Designing an antibody Fv against an HPt domain-containing protein

The target is an HPt domain-containing protein from Cyclobacteriaceae.

Target sequence: MFKYLDREKIFHFFEEEEMVSEMLGLILATNIRELKNLKSIYDSGDYERLRKTCHKSKPTMLYLGSTYLRDELEQVERNIPEKFEDLYPPFLDKIAELEAEIGDFLREISNE

Starting Fv, with each chain numbered sequentially: VH: EVKLLESGPGLVQPSQTLSLTCTVSGFSLTSYGVSWVRQPPGKGLEWIAAIYLLGLELYNSALKSRLSINRDTSKSQVFLKMNSLQTEDTAIYFCTRVSMRRGLDYWGPGTMVTVSS VL: DIQMTQSPPSLSASLGDKVTITCQASQDIIILLAWYQQKPGKAPRQLIRYIDTLELGTPSRFSGSGSGRDFSFSISNVASEDIASYYCLQWLGPSTFGAGTKLEIK

The two are predicted to dock like this:
Amino acid sequence: MFKYLDREKIFHFFEEEEMVSEMLGLILATNIRELKNLKSIYDSGDYERLRKTCHKSKPTMLYLGSTYLRDELEQVERNIPEKFEDLYPPFLDKIAELEAEIGDFLREISNE
Amino acid sequence: EVKLLESGPGLVQPSQTLSLTCTVSGFSLTSYGVSWVRQPPGKGLEWIAAIYLLGLELYNSALKSRLSINRDTSKSQVFLKMNSLQTEDTAIYFCTRVSMRRGLDYWGPGTMVTVSS
Amino acid sequence: DIQMTQSPPSLSASLGDKVTITCQASQDIIILLAWYQQKPGKAPRQLIRYIDTLELGTPSRFSGSGSGRDFSFSISNVASEDIASYYCLQWLGPSTFGAGTKLEIK
């Protein structure tokens, strides 16, 4: 049982294992990597880029079936820069868990 | 039966453009991607480019400025172009099937490209 | 691009030995690691995908392990048909092969 991913919602959007796998791989290579790098953007002081990066990743959470992570990301976004350093570390921990779940899901559909 | 077959010019001159075609059968290009991999004589494998089932194009960053990949899904063909050839581009060029689900699981026999004046 | 550092570049083994090849990725590649065998004059053959899943037809004496950035490939009970070059591949985004390991039987 996944904490963040929703298998049924994901297959509803994409229908086939190959298409789901390609979408998950793209999310790992782009969106997840960007979310893991938000601290670097924050430290550079480019808060407008930081907000845009958060904003563009919210639909991805919905495609994965996680309104919870979408809402968590919105709270991070809304509180840039003042509360970013408080809110981001626990969010990053959840992103690491999501990343592991995506890996587990890829294994499941690869073995089918 | 999944098959991939490379075709290309064999011998080309430096500064010219390489054009390679991968013809596939046993699967649809709307269900699987194709990747290109080269191997200079006596050397290791070097990944070059891929086009995935949704049309996403990925390139080896060191070669990207000289490369383009495209496909014709109705003809079951994938095309690779490499500009500004040099002798260092002499290699066997393979096309291979790719997906996130399975990796690079089926390979063509490769075609030799020699870049020589 | 993600770099893959493969070692050793060559191995010499006796029949029946166990050999191990390693790959280290410059970034976390999750599970997107495969191992290939290439015999002289032939196209590579995928032996293992997703770190440790044997492809159909891969003998059980082949195995893979690892996580994150650090991965291993082993052949137990090495046989003469195992003379080949072996490569790791990551395919998270633009793909990268390791430099390869040539296995010889002494």

All structures, and all judgments of how a change affects binding, are computed rather than measured.

The first trial is heavy-chain R102N, which is predicted to bind far more weakly than the running best, here the starting design. The arginine only grazes target E18 and S110, and the variant cannot be placed reliably on the target. Such light contacts do not explain the loss, though positive charge near E18 may matter.

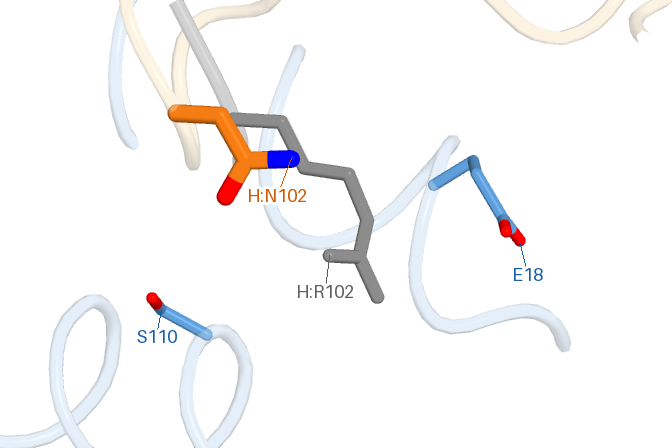
Heavy-chain R102N beside target E18 and S110, with the old side chain gray, the new one orange and target residues blue. Only one of the repeated predictions is pictured each time, with dashes for its possible hydrogen bonds; only those that persist from model to model count as bonds in the text.

Light-chain I30V makes the predicted interaction stronger, and this variant becomes the running best. Valine rests against target L28 and E99, just as isoleucine does. The contacts do not reveal why it helps, but a branched hydrophobic side chain with one carbon fewer may fit more comfortably.

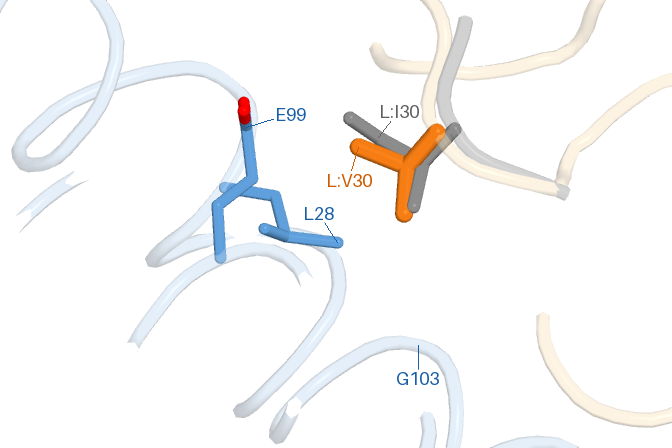
Light-chain I30V with target L28, E99 and G103.

With light-chain T53I, affinity is estimated to be higher than that of the running best, so this change is carried forward too. Threonine brushes target R107, while isoleucine also reaches S110 and N111, all lightly. A little more nonpolar surface at the edge of the interface may account for the gain.

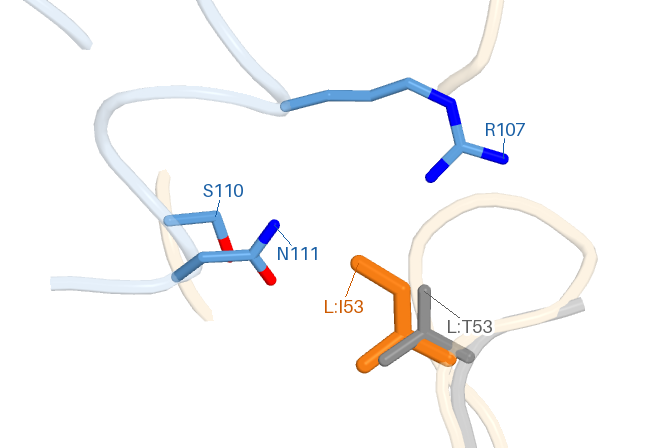
Light-chain T53I with target R107, S110 and N111.

Next, heavy-chain Y32N + S99D sharply lowers predicted binding. Y32 lies against target E18 and S99 hydrogen-bonds to it, whereas neither replacement keeps a stable contact. Aspartate may also be repelled by that glutamate, but the trial cannot divide the loss between the changes.

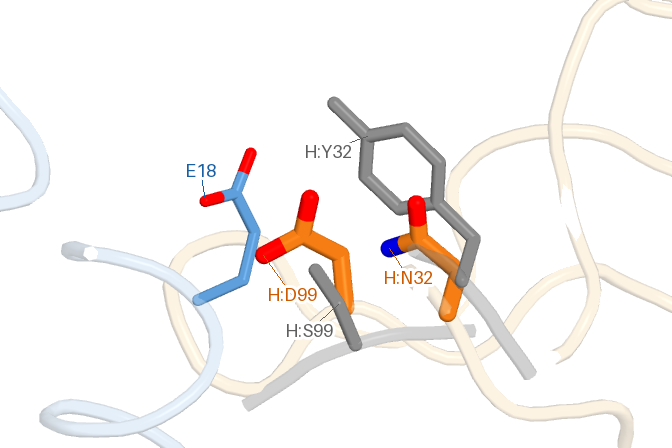
Heavy-chain Y32N + S99D with target E18.

Compared with the running best, heavy-chain R101S + light-chain D52E is predicted to bind worse. R101 lies along target E17, E18 and S110, forms a salt bridge with E18, and hydrogen-bonds to the backbone of I109 and E112. Serine keeps only the contacts with S110. Light-chain E52 preserves the salt bridge to target R107, so the missing arginine is the likelier cause, although neither change is tested alone.

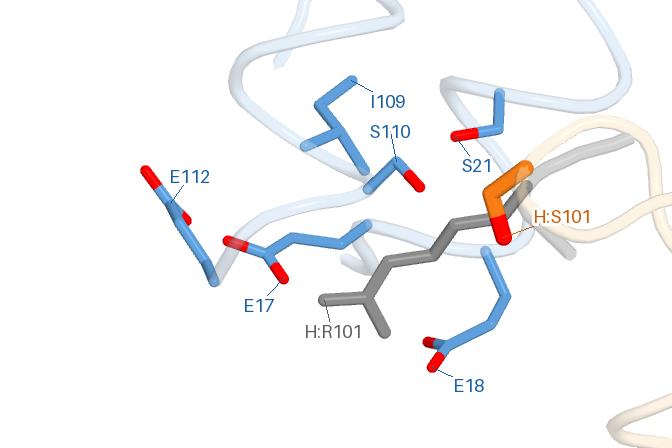
Heavy-chain R101S with target E17, E18, S21, I109, S110 and E112.

The heavy-chain L54F variant underperforms the running best in predicted binding. Leucine touches target E22 and M23, and its backbone hydrogen-bonds to E22. Phenylalanine instead settles against M19 and M23, and the backbone bonds from heavy-chain positions 53 and 54 to E22 disappear. The larger ring seems to pull this loop away from the glutamate, a cost that a new bond from heavy-chain M100 to E22 apparently does not repay.

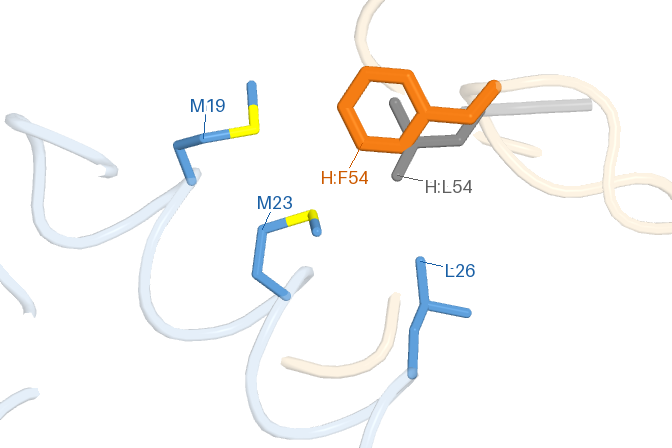
Heavy-chain L54F with target M19, M23 and L26, the old binder laid onto the new pose.

Relative to the running best, heavy-chain S31Y + R102D makes the modelled interaction much weaker. Both original residues make only glancing contact, while the new tyrosine presses on target E18 and the aspartate hydrogen-bonds to target S110. However, heavy-chain L53 and L54 lose their backbone bonds to target E22. Reversing a charge near target E18 and E112 may also be costly, though neither change is isolated. New contacts alone do not guarantee a better design.

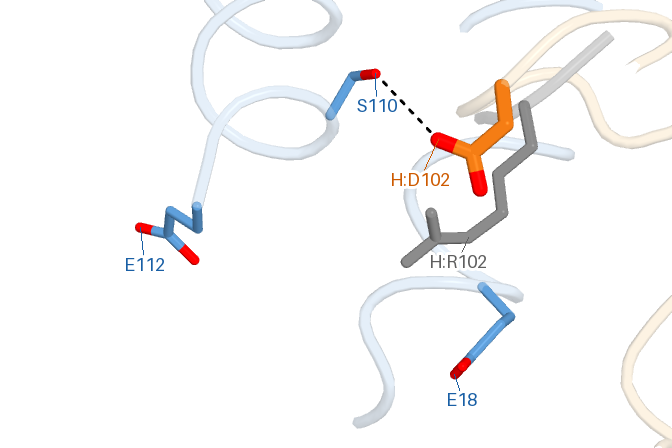
Heavy-chain R102D with target E18, S110 and E112.

The affinity of heavy-chain R101W + light-chain I31W is estimated to be far below that of the running best. Tryptophan cannot reproduce the salt bridge from R101 to target E18, and it may be too bulky where I31 fits against target G103 and R107. No dependable pose emerges, so either change or both could be responsible.

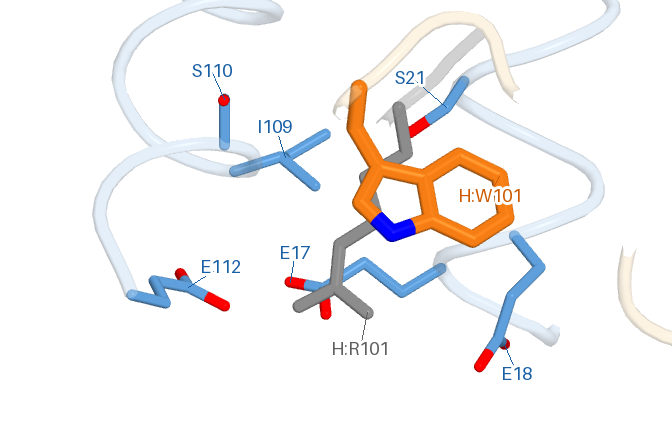
Heavy-chain R101W with target E17, E18, S21, I109, S110 and E112.

Heavy-chain R102K keeps predicted binding roughly steady, and arginine stays in place. Where arginine skims target E18 and E112, lysine hydrogen-bonds to the backbone of target S110, while heavy-chain S99 loses its bond to E18. Since lysine is tolerated and asparagine is not, positive charge probably matters more here than exact shape.

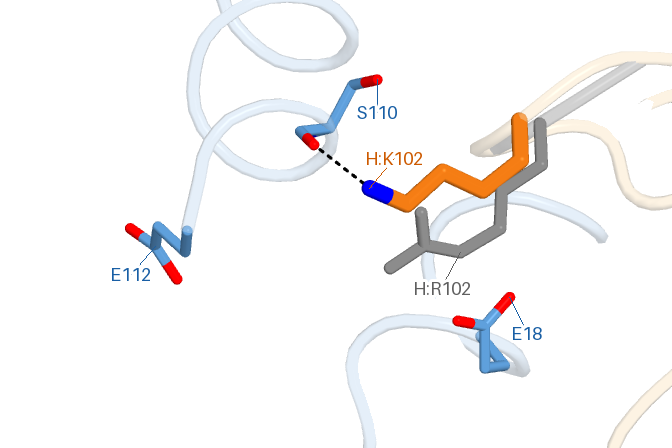
Heavy-chain R102K with target E18, S110 and E112.

Heavy-chain L53V comes out about equal to the running best in predicted binding and is not adopted. Leucine contacts target E18 and E22, whereas valine contacts M19 and E22. Both keep the backbone hydrogen bond to E22, which may count for more than where the side chain rests.

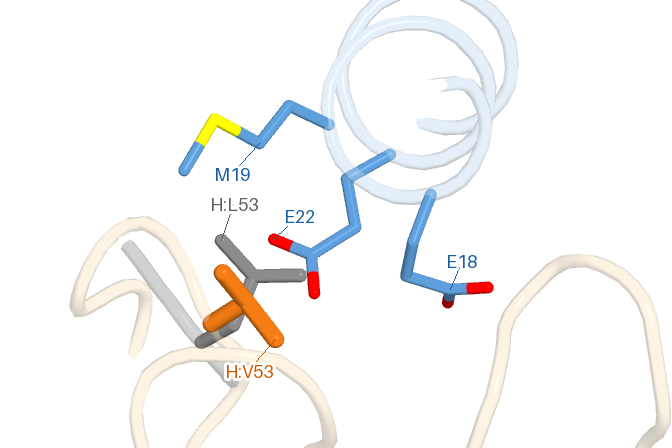
Heavy-chain L53V with target E18, M19 and E22.

The heavy-chain M100T + light-chain Y50L variant outperforms the running best in predicted binding and replaces it. Methionine spans target S21, E22 and G25, while threonine sits against S21 and L106. On the light chain, leucine gives up tyrosine's contacts with target L106 and S110 but keeps both the packing and the backbone bond to R107. Heavy-chain R101 also gains a backbone bond to target S21 and contact with I109. The smaller side chains may let the loops seat more closely, but the credit belongs to the pair.

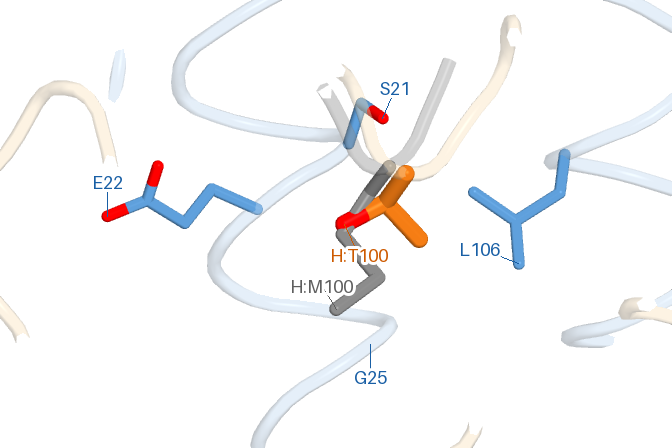
Heavy-chain M100T with target S21, E22, G25 and L106.

Heavy-chain L53A makes the predicted interaction neither clearly stronger nor weaker, so leucine remains. Alanine loses the packing against target E18, M19 and E22 yet retains the backbone bond to E22. This supports the idea that the main chain does most of the work here.

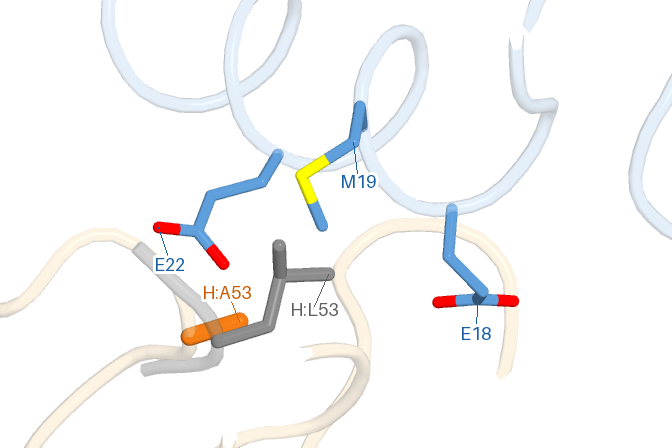
Heavy-chain L53A with target E18, M19 and E22.

For heavy-chain L53I, affinity is estimated to be close to that of the running best, which is kept. Isoleucine reproduces leucine's contacts with target E18, M19 and E22, including the backbone bond. Neighboring heavy-chain L54 no longer leans on E22, at little apparent cost.

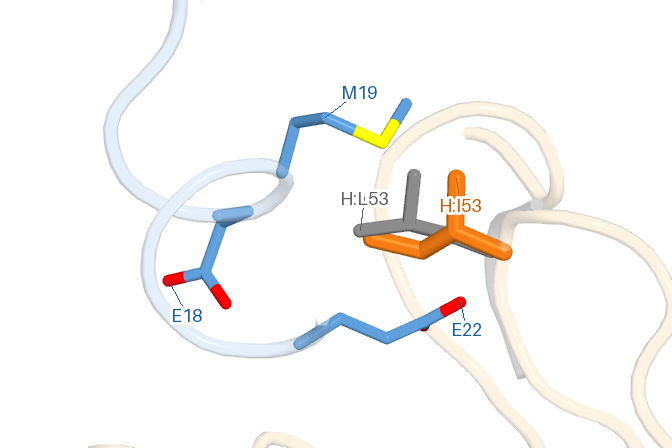
Heavy-chain L53I with target E18, M19 and E22.

In the next trial, heavy-chain S31D + L53Y greatly lowers predicted binding. Serine hardly reaches target E18, while aspartate brings a negative charge close to target E16. Tyrosine keeps leucine's packing partners and bonds to the backbone of target M19, but heavy-chain positions 53 and 54 lose their backbone bonds to target E22. Repulsion, a displaced loop or both could explain the result.

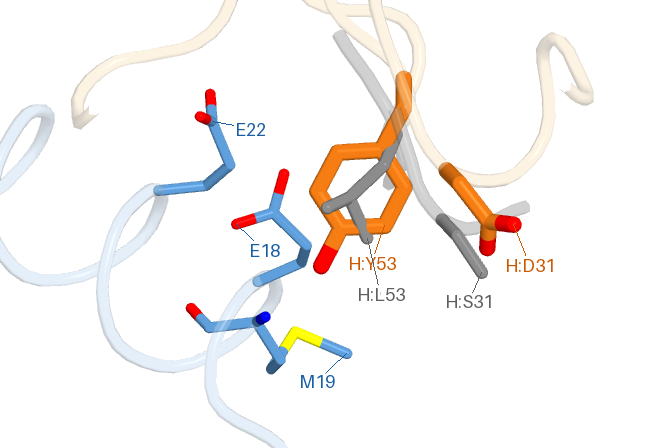
Heavy-chain S31D + L53Y with target E18, M19 and E22.

Set against the running best, light-chain V30R is predicted to bind far worse. Valine nestles against target L28 and E99, and the arginine variant yields no trustworthy pose. Although E99 offers an opposite charge, the site probably lacks room for such a long, polar side chain.

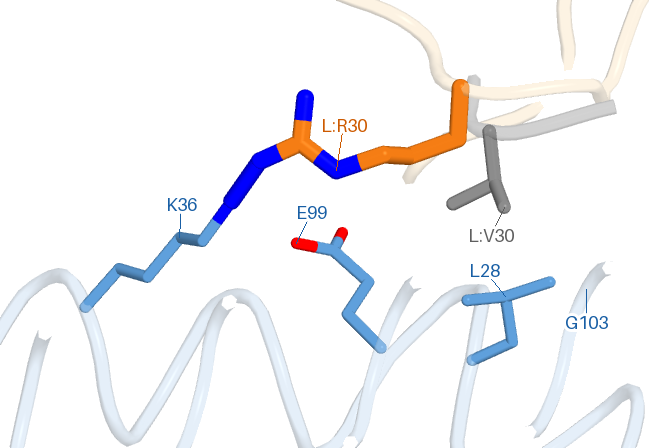
Light-chain V30R with target L28, K36, E99 and G103.

The heavy-chain L53E variant falls short of the running best in predicted binding. Like leucine, glutamate touches target E18 and E22 and keeps the backbone bond to E22. It adds a bond to the backbone of target M19, but places its negative charge beside both target glutamates. Since even alanine is tolerated here, repulsion is the likely cause.

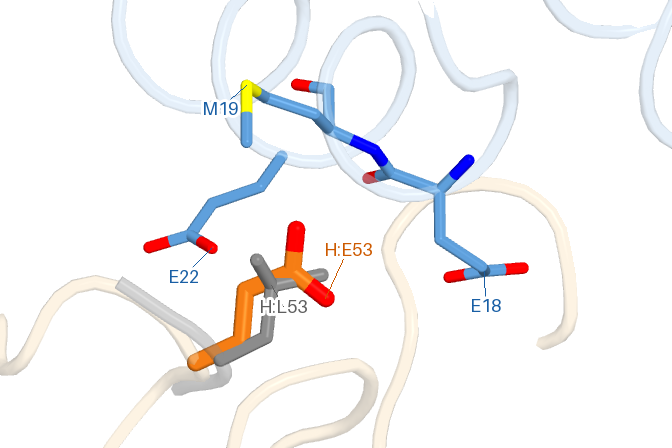
Heavy-chain L53E with target E18, M19 and E22.

Heavy-chain G55D makes the modelled interaction far weaker than that of the running best. Neither residue has a lasting contact with the target, yet heavy-chain L53 and L54 lose their backbone bonds to target E22. Glycine permits backbone angles that other residues disfavor, so it may let this loop adopt the shape that holds E22. The added negative charge could also contribute.

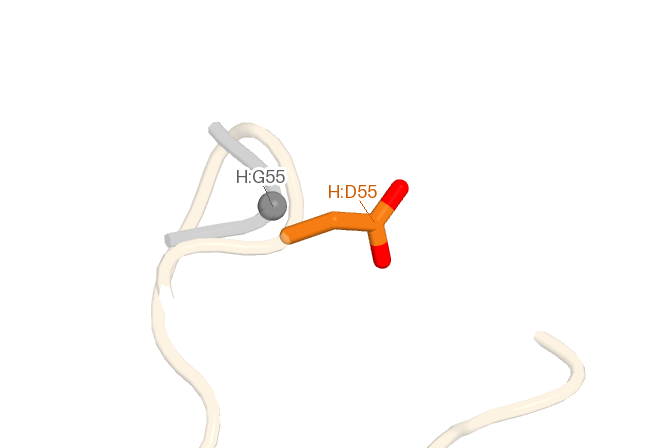
Heavy-chain G55D, with no target residue near enough to be drawn.

With light-chain R49E, estimated affinity is much lower than that of the running best. This framework arginine hydrogen-bonds to both the backbone and the side chain of target S110. Glutamate keeps only the side-chain bond, and the pose shifts, with heavy-chain Y52 moving from target E22 to L26. The arginine therefore appears to help orient the whole Fv.

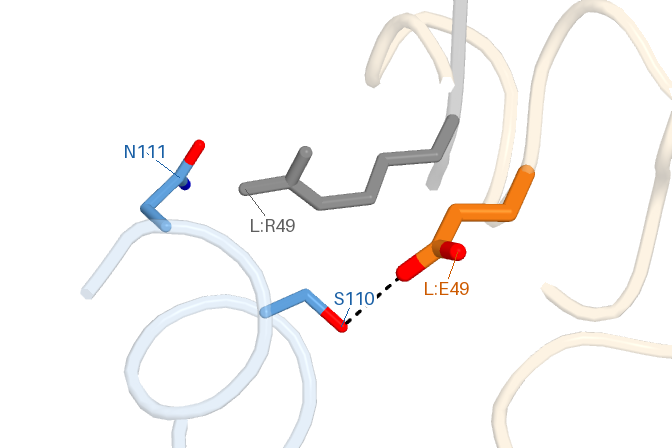
Light-chain R49E with target S110 and N111.

The best design overall carries heavy-chain M100T and light-chain I30V + Y50L + T53I. It is predicted to bind far better than the starting design, and its interface is modelled with confidence.

Final Fv: VH: EVKLLESGPGLVQPSQTLSLTCTVSGFSLTSYGVSWVRQPPGKGLEWIAAIYLLGLELYNSALKSRLSINRDTSKSQVFLKMNSLQTEDTAIYFCTRVSTRRGLDYWGPGTMVTVSS VL: DIQMTQSPPSLSASLGDKVTITCQASQDIVILLAWYQQKPGKAPRQLIRLIDILELGTPSRFSGSGSGRDFSFSISNVASEDIASYYCLQWLGPSTFGAGTKLEIK

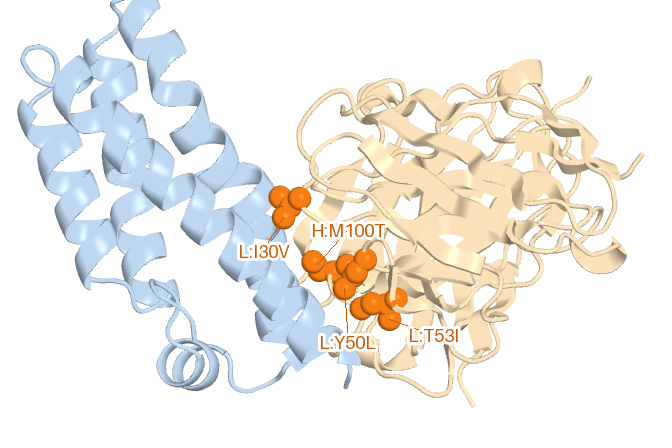
The final complex, with the target pale blue, the binder pale orange and the side chains that differ from the start as orange spheres.

Against this target, the predictions favor a heavy chain that complements the acidic patch of E17, E18 and E22. That means arginine at heavy-chain 101, a positive side chain at 102, and Y32 and S99 retained beside target E18. The backbone of heavy-chain 53 and 54 should stay bonded to target E22, an arrangement suited by a small or aliphatic residue at 53, leucine rather than phenylalanine at 54, and glycine at 55.

On the light chain, the predictions favor compact valine at 30 against target L28, isoleucine at 53 near target R107, and arginine at 49 to hold target S110. Light-chain I31 and D52 remain as further partners for R107, and light-chain L50 is favored together with heavy-chain T100. The changes to avoid are new acidic residues near the target's glutamates, loss of positive charge at the key arginines, and bulky replacements at closely fitted positions, even when they appear to offer new contacts.